The target was a DUF2383 domain-containing protein from Flavobacteriales, and the sequence used may represent a single domain of it.

Target sequence: MRIDKNIHFLLEKLLNSYRENKILYLNSADSQYKPSFNRFFNHQAIIRNNMFFSISNILSEIGVEAEDVILKRPDIKQFMSTKIEREKEDLFYKNLKKDTEIKEILLKLVKIDNKKNRIEVYKKHLNKISESIKANKSYSVEVNEKMFLNT

Starting design, a 63-residue minibinder: MTREELAKKLIEEAKKSEGGKYTAEDAKTDFVMEIKKILGVKISEKFLEELVALFNKVKKELQ

The two are predicted to dock like this:
């Protein structure tokens, strides 16, 4: 393929990050009894599902199947299961951390990719991730306010 | 009610909404959440993919 090796690496990293983020949001939704948090986490999982397939399509266009990318990361399954279960109480923080990592990957791709169509995809994803980060922070404030009122 | 019928109902509610207060994305989220509630279980990564695909299919058919 004639694609830059660095762009290829970042796309694979992004694809795996979207899958991890989707699973983290799904598990976060299952852990929440509060309806507004449950709705937020389910919505974010759906967004990441869509973002995953968007990047999968880009990779397919350059001759890379998503199945091959996932198989090249042998410890992803262990990481997601064990870490999420140990840190359930910080679900907003953990999801914010993953969203921030994704934002950094997208910013790099916008900077180094030279294909307009792919850059527009990255920019659309950046807008969505930025909205998700803002919403996550707003829910974090709501949690702190309710804890204050219950004391 | 079938999953297709539920998706149709929620999409039609989004179409009726004025000023974007209830969007197609809201309907998609409600669709997933309602199916999770009906089944009473966690949904897998693959099942979420299937539900989203079904919703999008029904939405396209209603255009």
């Amino acid at each position: 393929m004639r694609i830059d090796k660095n762009i290829h690496f970042l796309l694979e990293k992004l694809l795996n990050s979207y899958r991890e983020n989707k699973i983290l949001y799904l598990n976060s939704a299952d852990s929440q009894y509060k309806p507004s948090f449950n709705r937020f986490f389910n919505h974010q999982a759906i967004i990441r599902n869509n973002m995953f397939f968007s990047i999968s399509n880009i990779l397919s266009e350059i001759g890379v199947e998503a199945e091959d990318v996932i198989l090249k990361r042998p410890d992803i399954k262990q990481f997601m299961s064990t870490k999420i279960e140990r840190e359930k109480e910080d679900l907003f923080y953990k999801n914010l951390k993953k969203d921030t990592e994704i934002k950094e990957i997208l910013l790099k791709l916008v900077k180094i990719d030279n294909k307009k169509n792919r850059i527009e995809v990255y920019k659309k994803h950046l807008n969505k991730i930025s909205e998700s980060i803002k919403a996550n922070k707003s829910y974090s404030v709501e949690v702190n306010e309710k804890m204050f009122l219950n004391t | 009610m079938t999953r297709e019928e539920l998706a149709k109902k929620l999409i039609e509610e989004a179409k009726k909404s004025e000023g974007g207060k209830y969007t197609a994305e809201d309907a998609k989220t409600d669709f997933v959440m309602e199916i999770k509630k009906i089944l009473g279980v966690k949904i897998s990564e693959k099942f979420l993919e299937e539900l989203v695909a079904l919703f999008n299919k029904v939405k396209k058919e209603l255009q």

The site was a helical surface of the target, where nonpolar Leu26, Ile46 and Phe53 lay among charged and polar residues such as Lys22, Asp30, Arg39 and His43. The binder faced it with helices 2 and 3 and the loop between them. All structures and binding effects described here were inferred by computation, and none was measured. Each trial applied an edit to the best design so far, termed the incumbent.

## Trial 1: E13K

E13K reversed the charge of binder Glu13, a helix 1 residue without lasting target contact. The predicted change in binding was negligible, and the edit was not kept. Lys13 also stayed clear of the target, which probably made its charge unimportant.

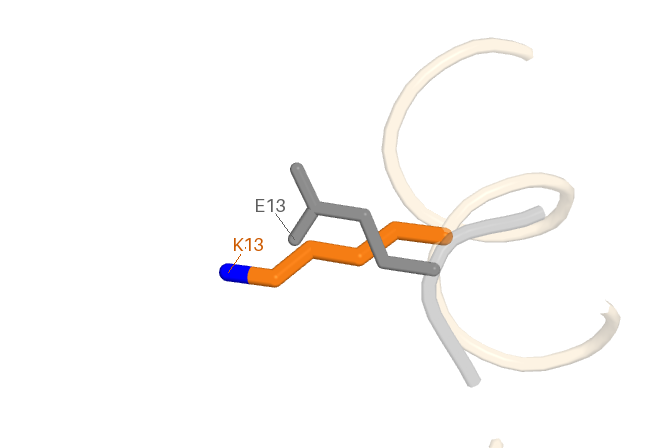
E13K, with no target residue near enough to draw; close-ups show the old side chain in gray, the new in orange and target residues in blue. These views use one predicted model apiece and draw its polar contacts as dashes; a bond that most other predictions lack is treated as absent in the text.

## Trial 2: M33W

M33W placed a bulky indole in helix 2, where binder Met33 had rested against target Arg39 and Asn42. The variant was predicted to bind worse and was discarded. Trp33 additionally reached target Asn38, and binder Leu48 gained target Ile46 and Asn49. However, binder Asp26 lost its salt bridge to target Arg39, and binder Val52 left target Ile46. The large ring may have shifted the binder.

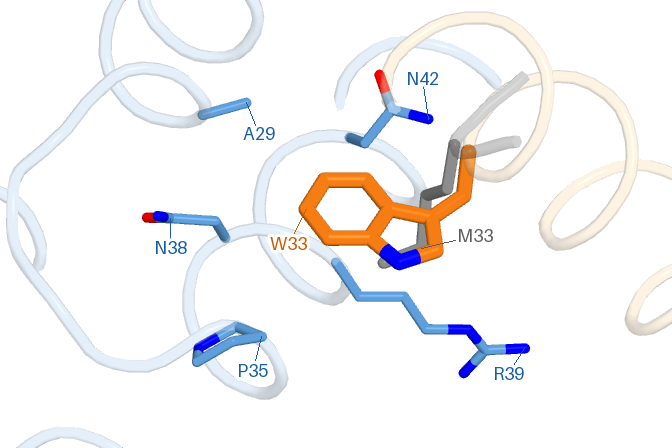
M33W beside target Asn38, Arg39 and Asn42.

## Trial 3: E49R

E49R reversed the charge of binder Glu49, which lay against target Phe53 from helix 3. Modelled association was disfavored relative to the incumbent, which stayed in place. Arg49 still touched Phe53, so the contacts did not explain the decline, though a positive charge may have suited the area around target Lys22 poorly.

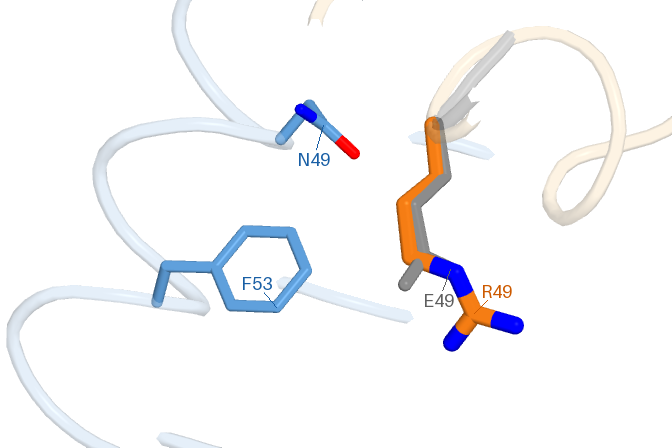
E49R with target Asn49 and Phe53.

## Trial 4: D30E

D30E lengthened binder Asp30, a helix 2 residue salt-bridged to target Arg39. Predicted affinity moved downward, and the edit was dropped. Glu30 retained the bridge and also leaned against Arg39, so no lost contact accounted for the result. The longer side chain may have cost more to hold in position.

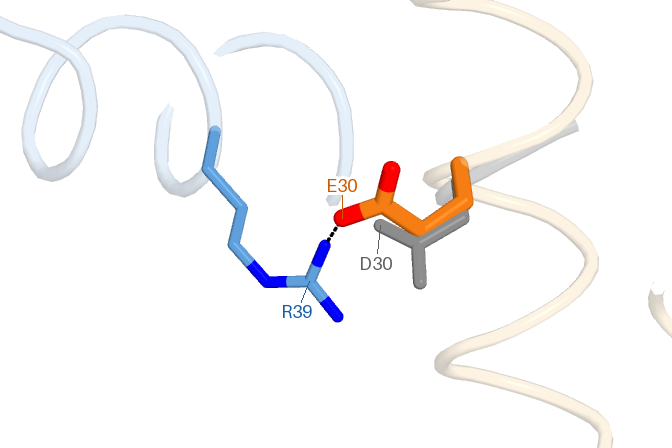
D30E next to target Arg39.

## Trial 5: K36Q

K36Q neutralized binder Lys36 in helix 2, the salt-bridge partner of target Asp30. According to the model, the edit likely diminished binding severely, and it was rejected. The variant could not be placed reliably on the target. Glutamine cannot form a salt bridge, suggesting that this charge pair helped anchor the binder.

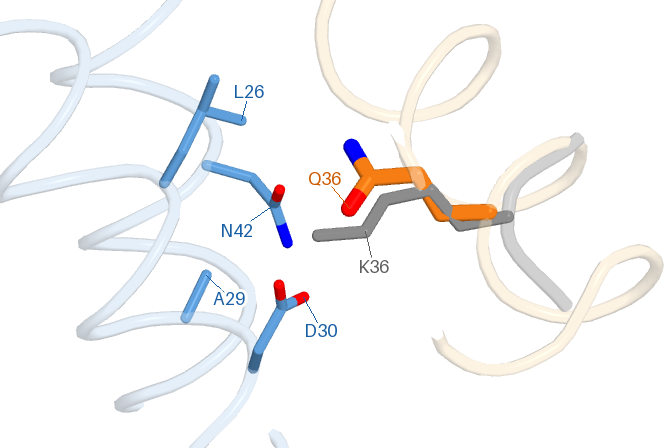
K36Q overlaid on the earlier design's pose, near target Leu26, Asp30 and Asn42.

## Trial 6: T29E

T29E altered binder Thr29 in helix 2, which sat against target Arg39 and His43 and hydrogen-bonded to the latter. The computed effect was a large decrease in binding, so the incumbent stood. No dependable binding geometry emerged. Although glutamate could in principle pair with Arg39, a long, charged side chain probably did not fit where compact threonine had.

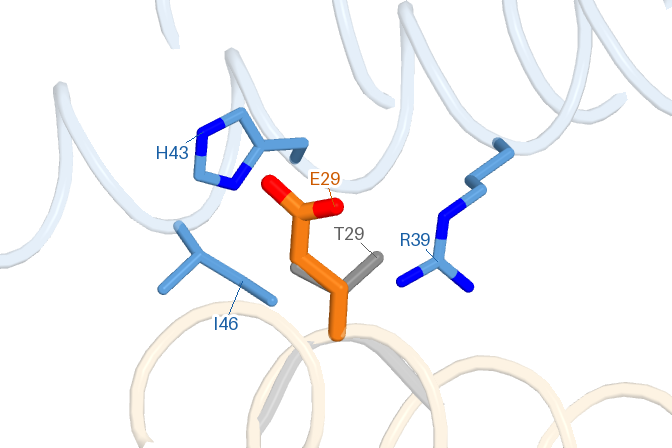
T29E superimposed on the earlier design's pose, with target Arg39, His43 and Ile46.

## Trial 7: L48F

L48F introduced an aromatic ring in helix 3, where binder Leu48 had touched target Lys22, Leu26 and Ala45. The variant was predicted to bind better and became the incumbent. Phe48 kept those neighbors and extended to target Ile46 and Asn49, although binder Val52 lost touch with Ile46. The broad ring probably filled this largely nonpolar patch more completely.

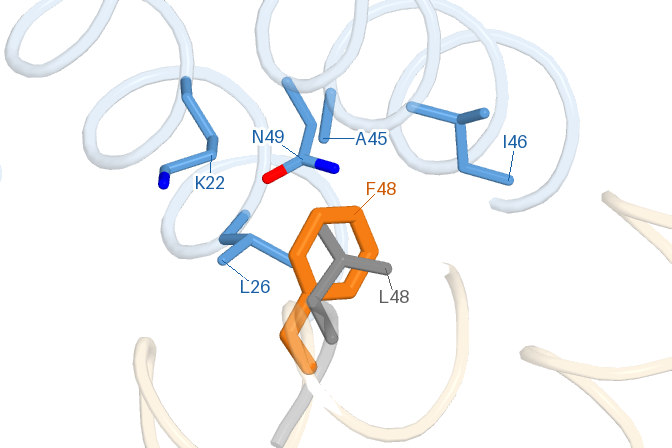
L48F among target Lys22, Leu26, Ala45, Ile46 and Asn49.

## Trial 8: E49N

E49N shortened and neutralized binder Glu49, which in the new incumbent formed a salt bridge with target Lys22 while touching target Phe53. Predicted association was less favorable than the incumbent's, and the edit was set aside. Asn49 offered Lys22 only a hydrogen bond and no longer reached Phe53, though binder Thr29 gained contact with target Asn42. Together with E49R, this suggested a preference for a long, acidic side chain.

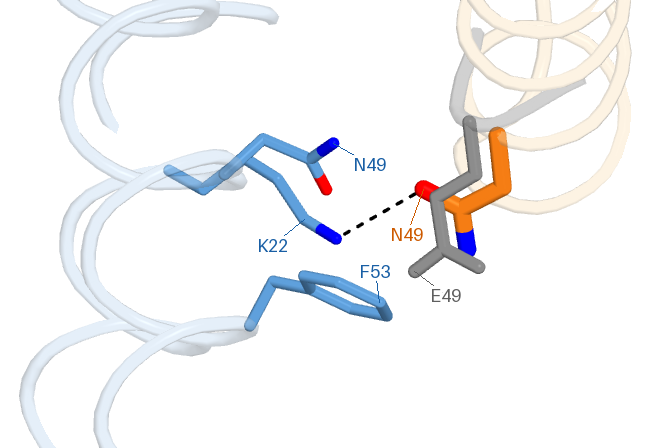
E49N with target Lys22, Asn49 and Phe53.

## Trial 9: T29R

T29R put a long, basic side chain in place of binder Thr29, still nestled against target Arg39 and His43. Modelled affinity fell steeply, and the edit was discarded. The binder's position on the target became uncertain. Repulsion from Arg39 may have contributed, but since glutamate had fared similarly, limited room was the simpler inference.

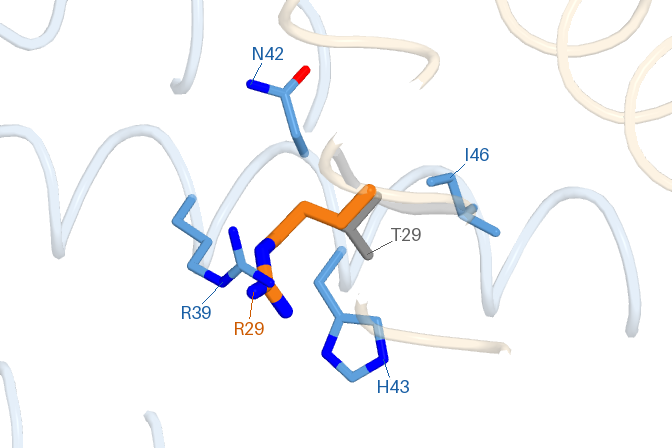
T29R laid over the earlier design's pose, near target Arg39, Asn42, His43 and Ile46.

## Trial 10: M33R

M33R added a positive charge where binder Met33 met target Arg39 and Asn42. The model indicated that binding was likely much diminished, and Met33 was retained. No trustworthy complex was obtained. Arginine would have replaced a nonpolar contact with a like charge beside Arg39, plausibly destabilizing the interface.

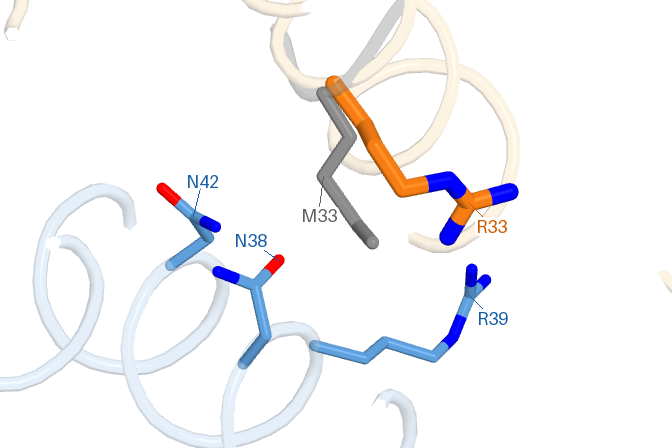
M33R mapped onto the earlier design's pose, beside target Asn38, Arg39 and Asn42.

## Trial 11: K28N

K28N replaced binder Lys28, which rested on target Ile46 from helix 2, with a shorter, neutral residue. The predicted change was an increase in binding, and the L48F/K28N design became the incumbent. Asn28 still touched Ile46. Elsewhere, binder Val52 regained target Ile46 and reached target Asn49, while binder Asn56 formed a hydrogen bond with target Asn50. The benefit was probably indirect, with removal of the long lysine letting helix 3 settle closer.

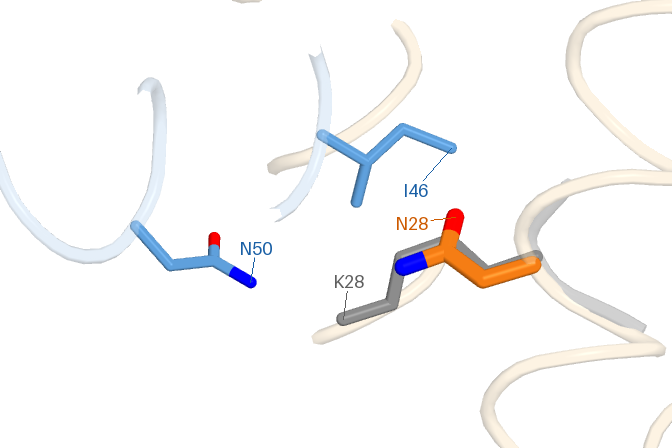
K28N with target Ile46 and Asn50.

## Trial 12: N56D

N56D exchanged an amide for a carboxylate at binder Asn56 in helix 3, the hydrogen-bond partner of target Asn50. The variant was expected to bind about equally well and was not adopted. Asp56 only grazed Asn50, and binder Val52 lost target Asn49. These peripheral contacts apparently contributed little individually.

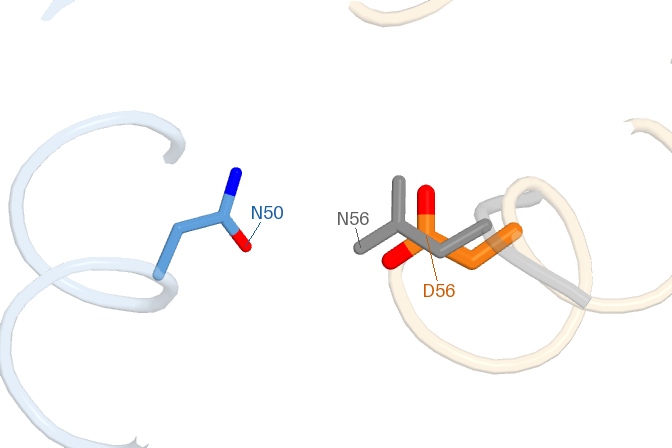
N56D next to target Asn50.

## Trial 13: I11L

I11L swapped binder Ile11, a helix 1 residue with no persistent target contact, for its isomer. Computed association was on par with the incumbent, which was retained. Leu11 likewise remained off the interface, and its similar size and hydrophobicity presumably preserved the fold.

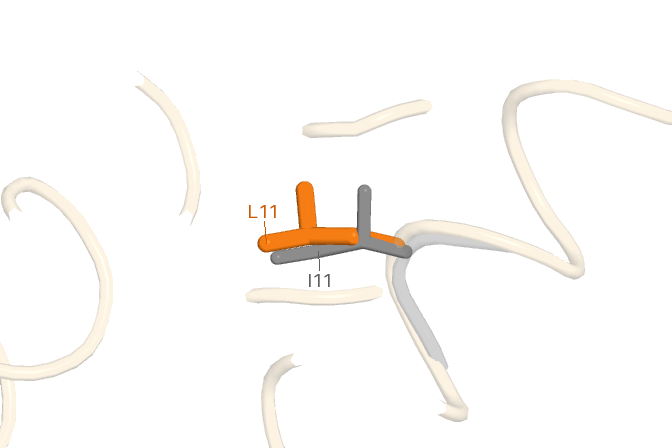
I11L, with no target residue close enough to show.

## Trial 14: F47T

F47T substituted a small, polar residue for binder Phe47, which lay in helix 3 without consistently touching the target. Predicted affinity hardly moved, and the edit was not carried forward. Thr47 made no regular target contact either. Unlike its neighbor Phe48, this ring seemed dispensable for the interface.

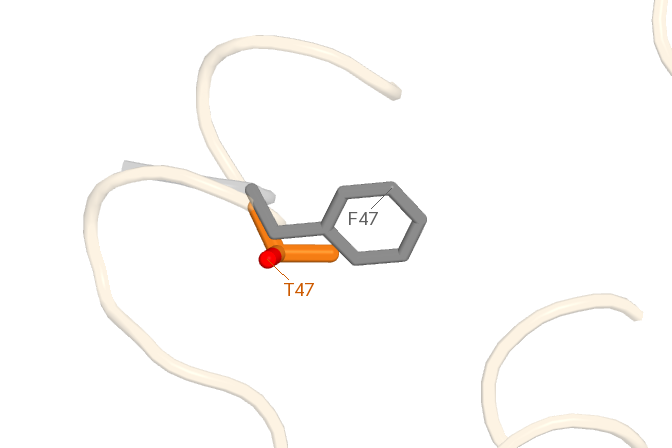
F47T, with no target residue within drawing range.

## Trial 15: M33L

M33L placed a branched, nonpolar side chain where binder Met33 lay along target Arg39 and Asn42. The model suggested little or no effect on binding, and the incumbent was unchanged. Leu33 preserved both contacts, implying that moderate size and hydrophobicity mattered more than methionine's sulfur.

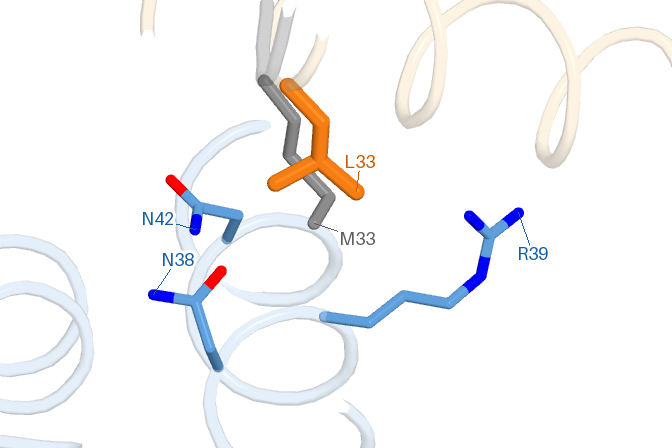
M33L beside target Asn38, Arg39 and Asn42.

## Trial 16: M33N

M33N put a short amide at binder position 33, where methionine had covered target Arg39 and Asn42. The computed result was a large decrease in binding, and the edit was rejected. Asn33 hydrogen-bonded to Asn42 but gave up the close packing against both residues. All the variants at this position were consistent with a need for a medium-sized, nonpolar side chain.

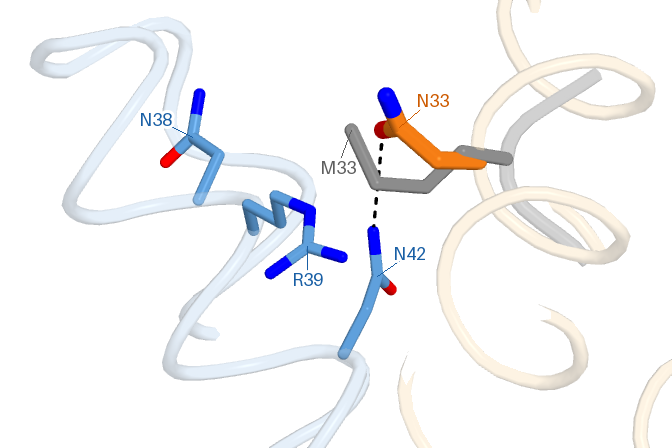
M33N with target Asn38, Arg39 and Asn42.

## Trial 17: F48I

F48I replaced the ring of binder Phe48, which spanned target Lys22, Leu26, Ala45, Ile46 and Asn49, with a beta-branched side chain. The variant was predicted to bind far worse and was dropped. Ile48 touched only Leu26. Binder Lys36 and Asn56 lost their hydrogen bonds to target Asn42 and Asn50, respectively, and binder Val52 left target Asn49. Hydrophobicity alone appeared insufficient, since isoleucine lacked the reach of phenylalanine or even the original leucine.

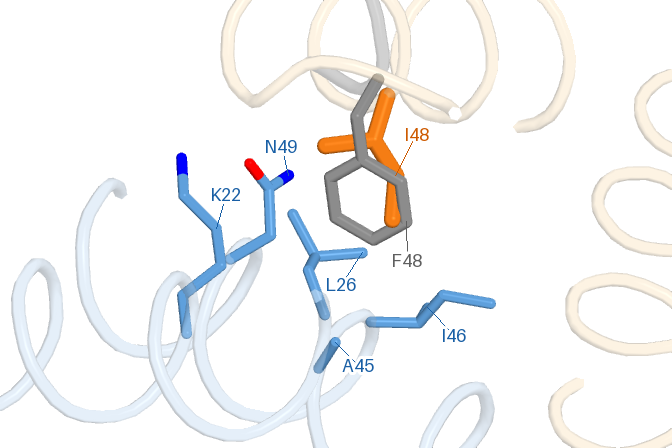
F48I among target Lys22, Leu26, Ala45, Ile46 and Asn49.

## Trial 18: E25K

E25K reversed the charge of binder Glu25 in helix 2, which formed a salt bridge with target Lys128 in the incumbent. Modelled association was disfavored, and Glu25 was kept. Lys25 made contact with target His43 but brought a positive charge close to Lys128. Turning an attraction into a repulsion probably outweighed the added contact.

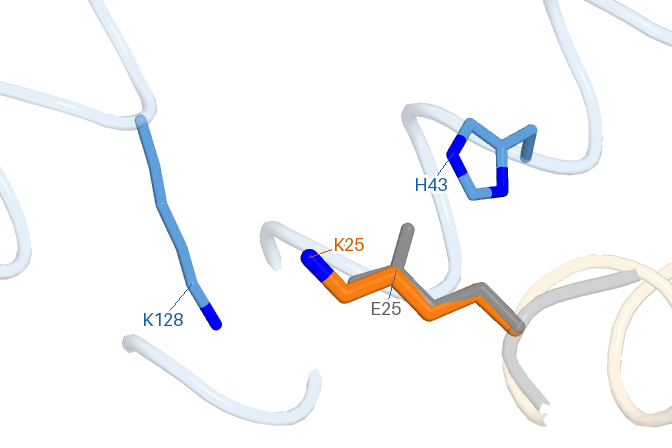
E25K with target His43 and Lys128.

## Trial 19: F48R

F48R introduced a charged side chain where binder Phe48 covered the patch around target Leu26, Ala45 and Ile46. Predicted affinity dropped sharply, and the edit was discarded. The model found no convincing arrangement of the two proteins. Burying a positive charge against nonpolar residues, close to target Lys22, was probably too costly.

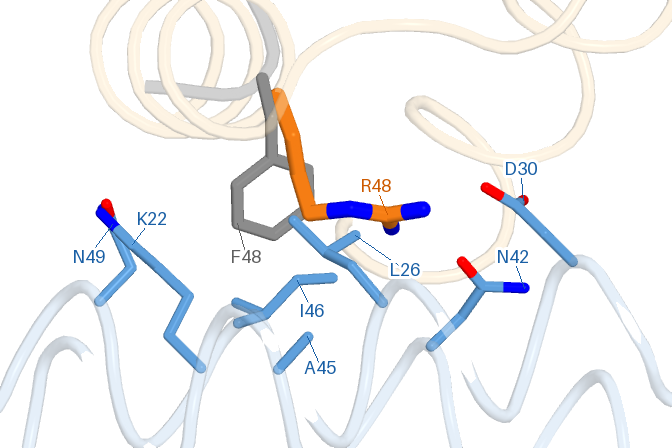
F48R overlaid on the earlier design's pose, near target Lys22, Leu26, Ala45 and Ile46.

## The best design and the target's preferences

The best design overall carried K28N/L48F. It was predicted to bind far better than the starting design, and its interface was modelled with confidence.

Final sequence: MTREELAKKLIEEAKKSEGGKYTAEDANTDFVMEIKKILGVKISEKFFEELVALFNKVKKELQ

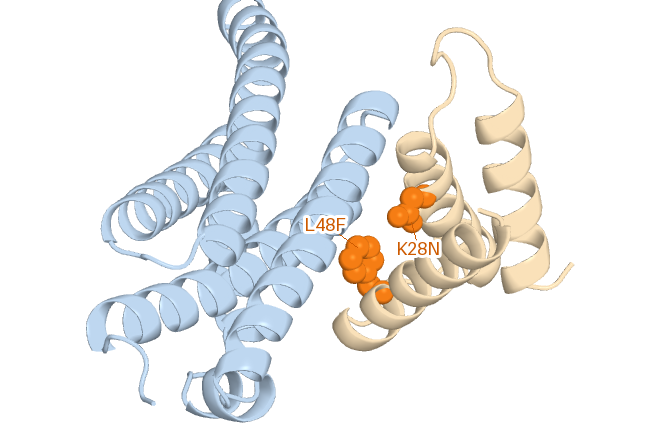
The final complex, with the target in pale blue, the binder in pale orange and the side chains changed from the start as orange spheres.

The predictions favored a nonpolar center, with an aromatic ring at binder position 48 over target Leu26, Ala45 and Ile46, flanked by binder Val32 and Val52. At binder position 28, short, neutral asparagine was preferred to lysine. Against target Arg39 and its neighbors, they favored compact threonine at binder position 29 and methionine or leucine at position 33.

Around this center, the predictions favored complementary charges: binder Lys36 with target Asp30, binder Asp30 with target Arg39, binder Glu49 with target Lys22, and binder Glu25 with target Lys128. Binder Asp26 also bridged to target Arg39, and binder Glu45 to target Arg19 and Lys22, although neither was varied. Binder positions 11, 13, 47 and 56 tolerated the edits tried.

The changes to avoid, according to the predictions, were long, charged residues at binder position 29; bulky, charged or short polar ones at 33; isoleucine or arginine at 48; lengthening binder Asp30; and removing or reversing the charges at 25, 36 or 49 in the ways tested.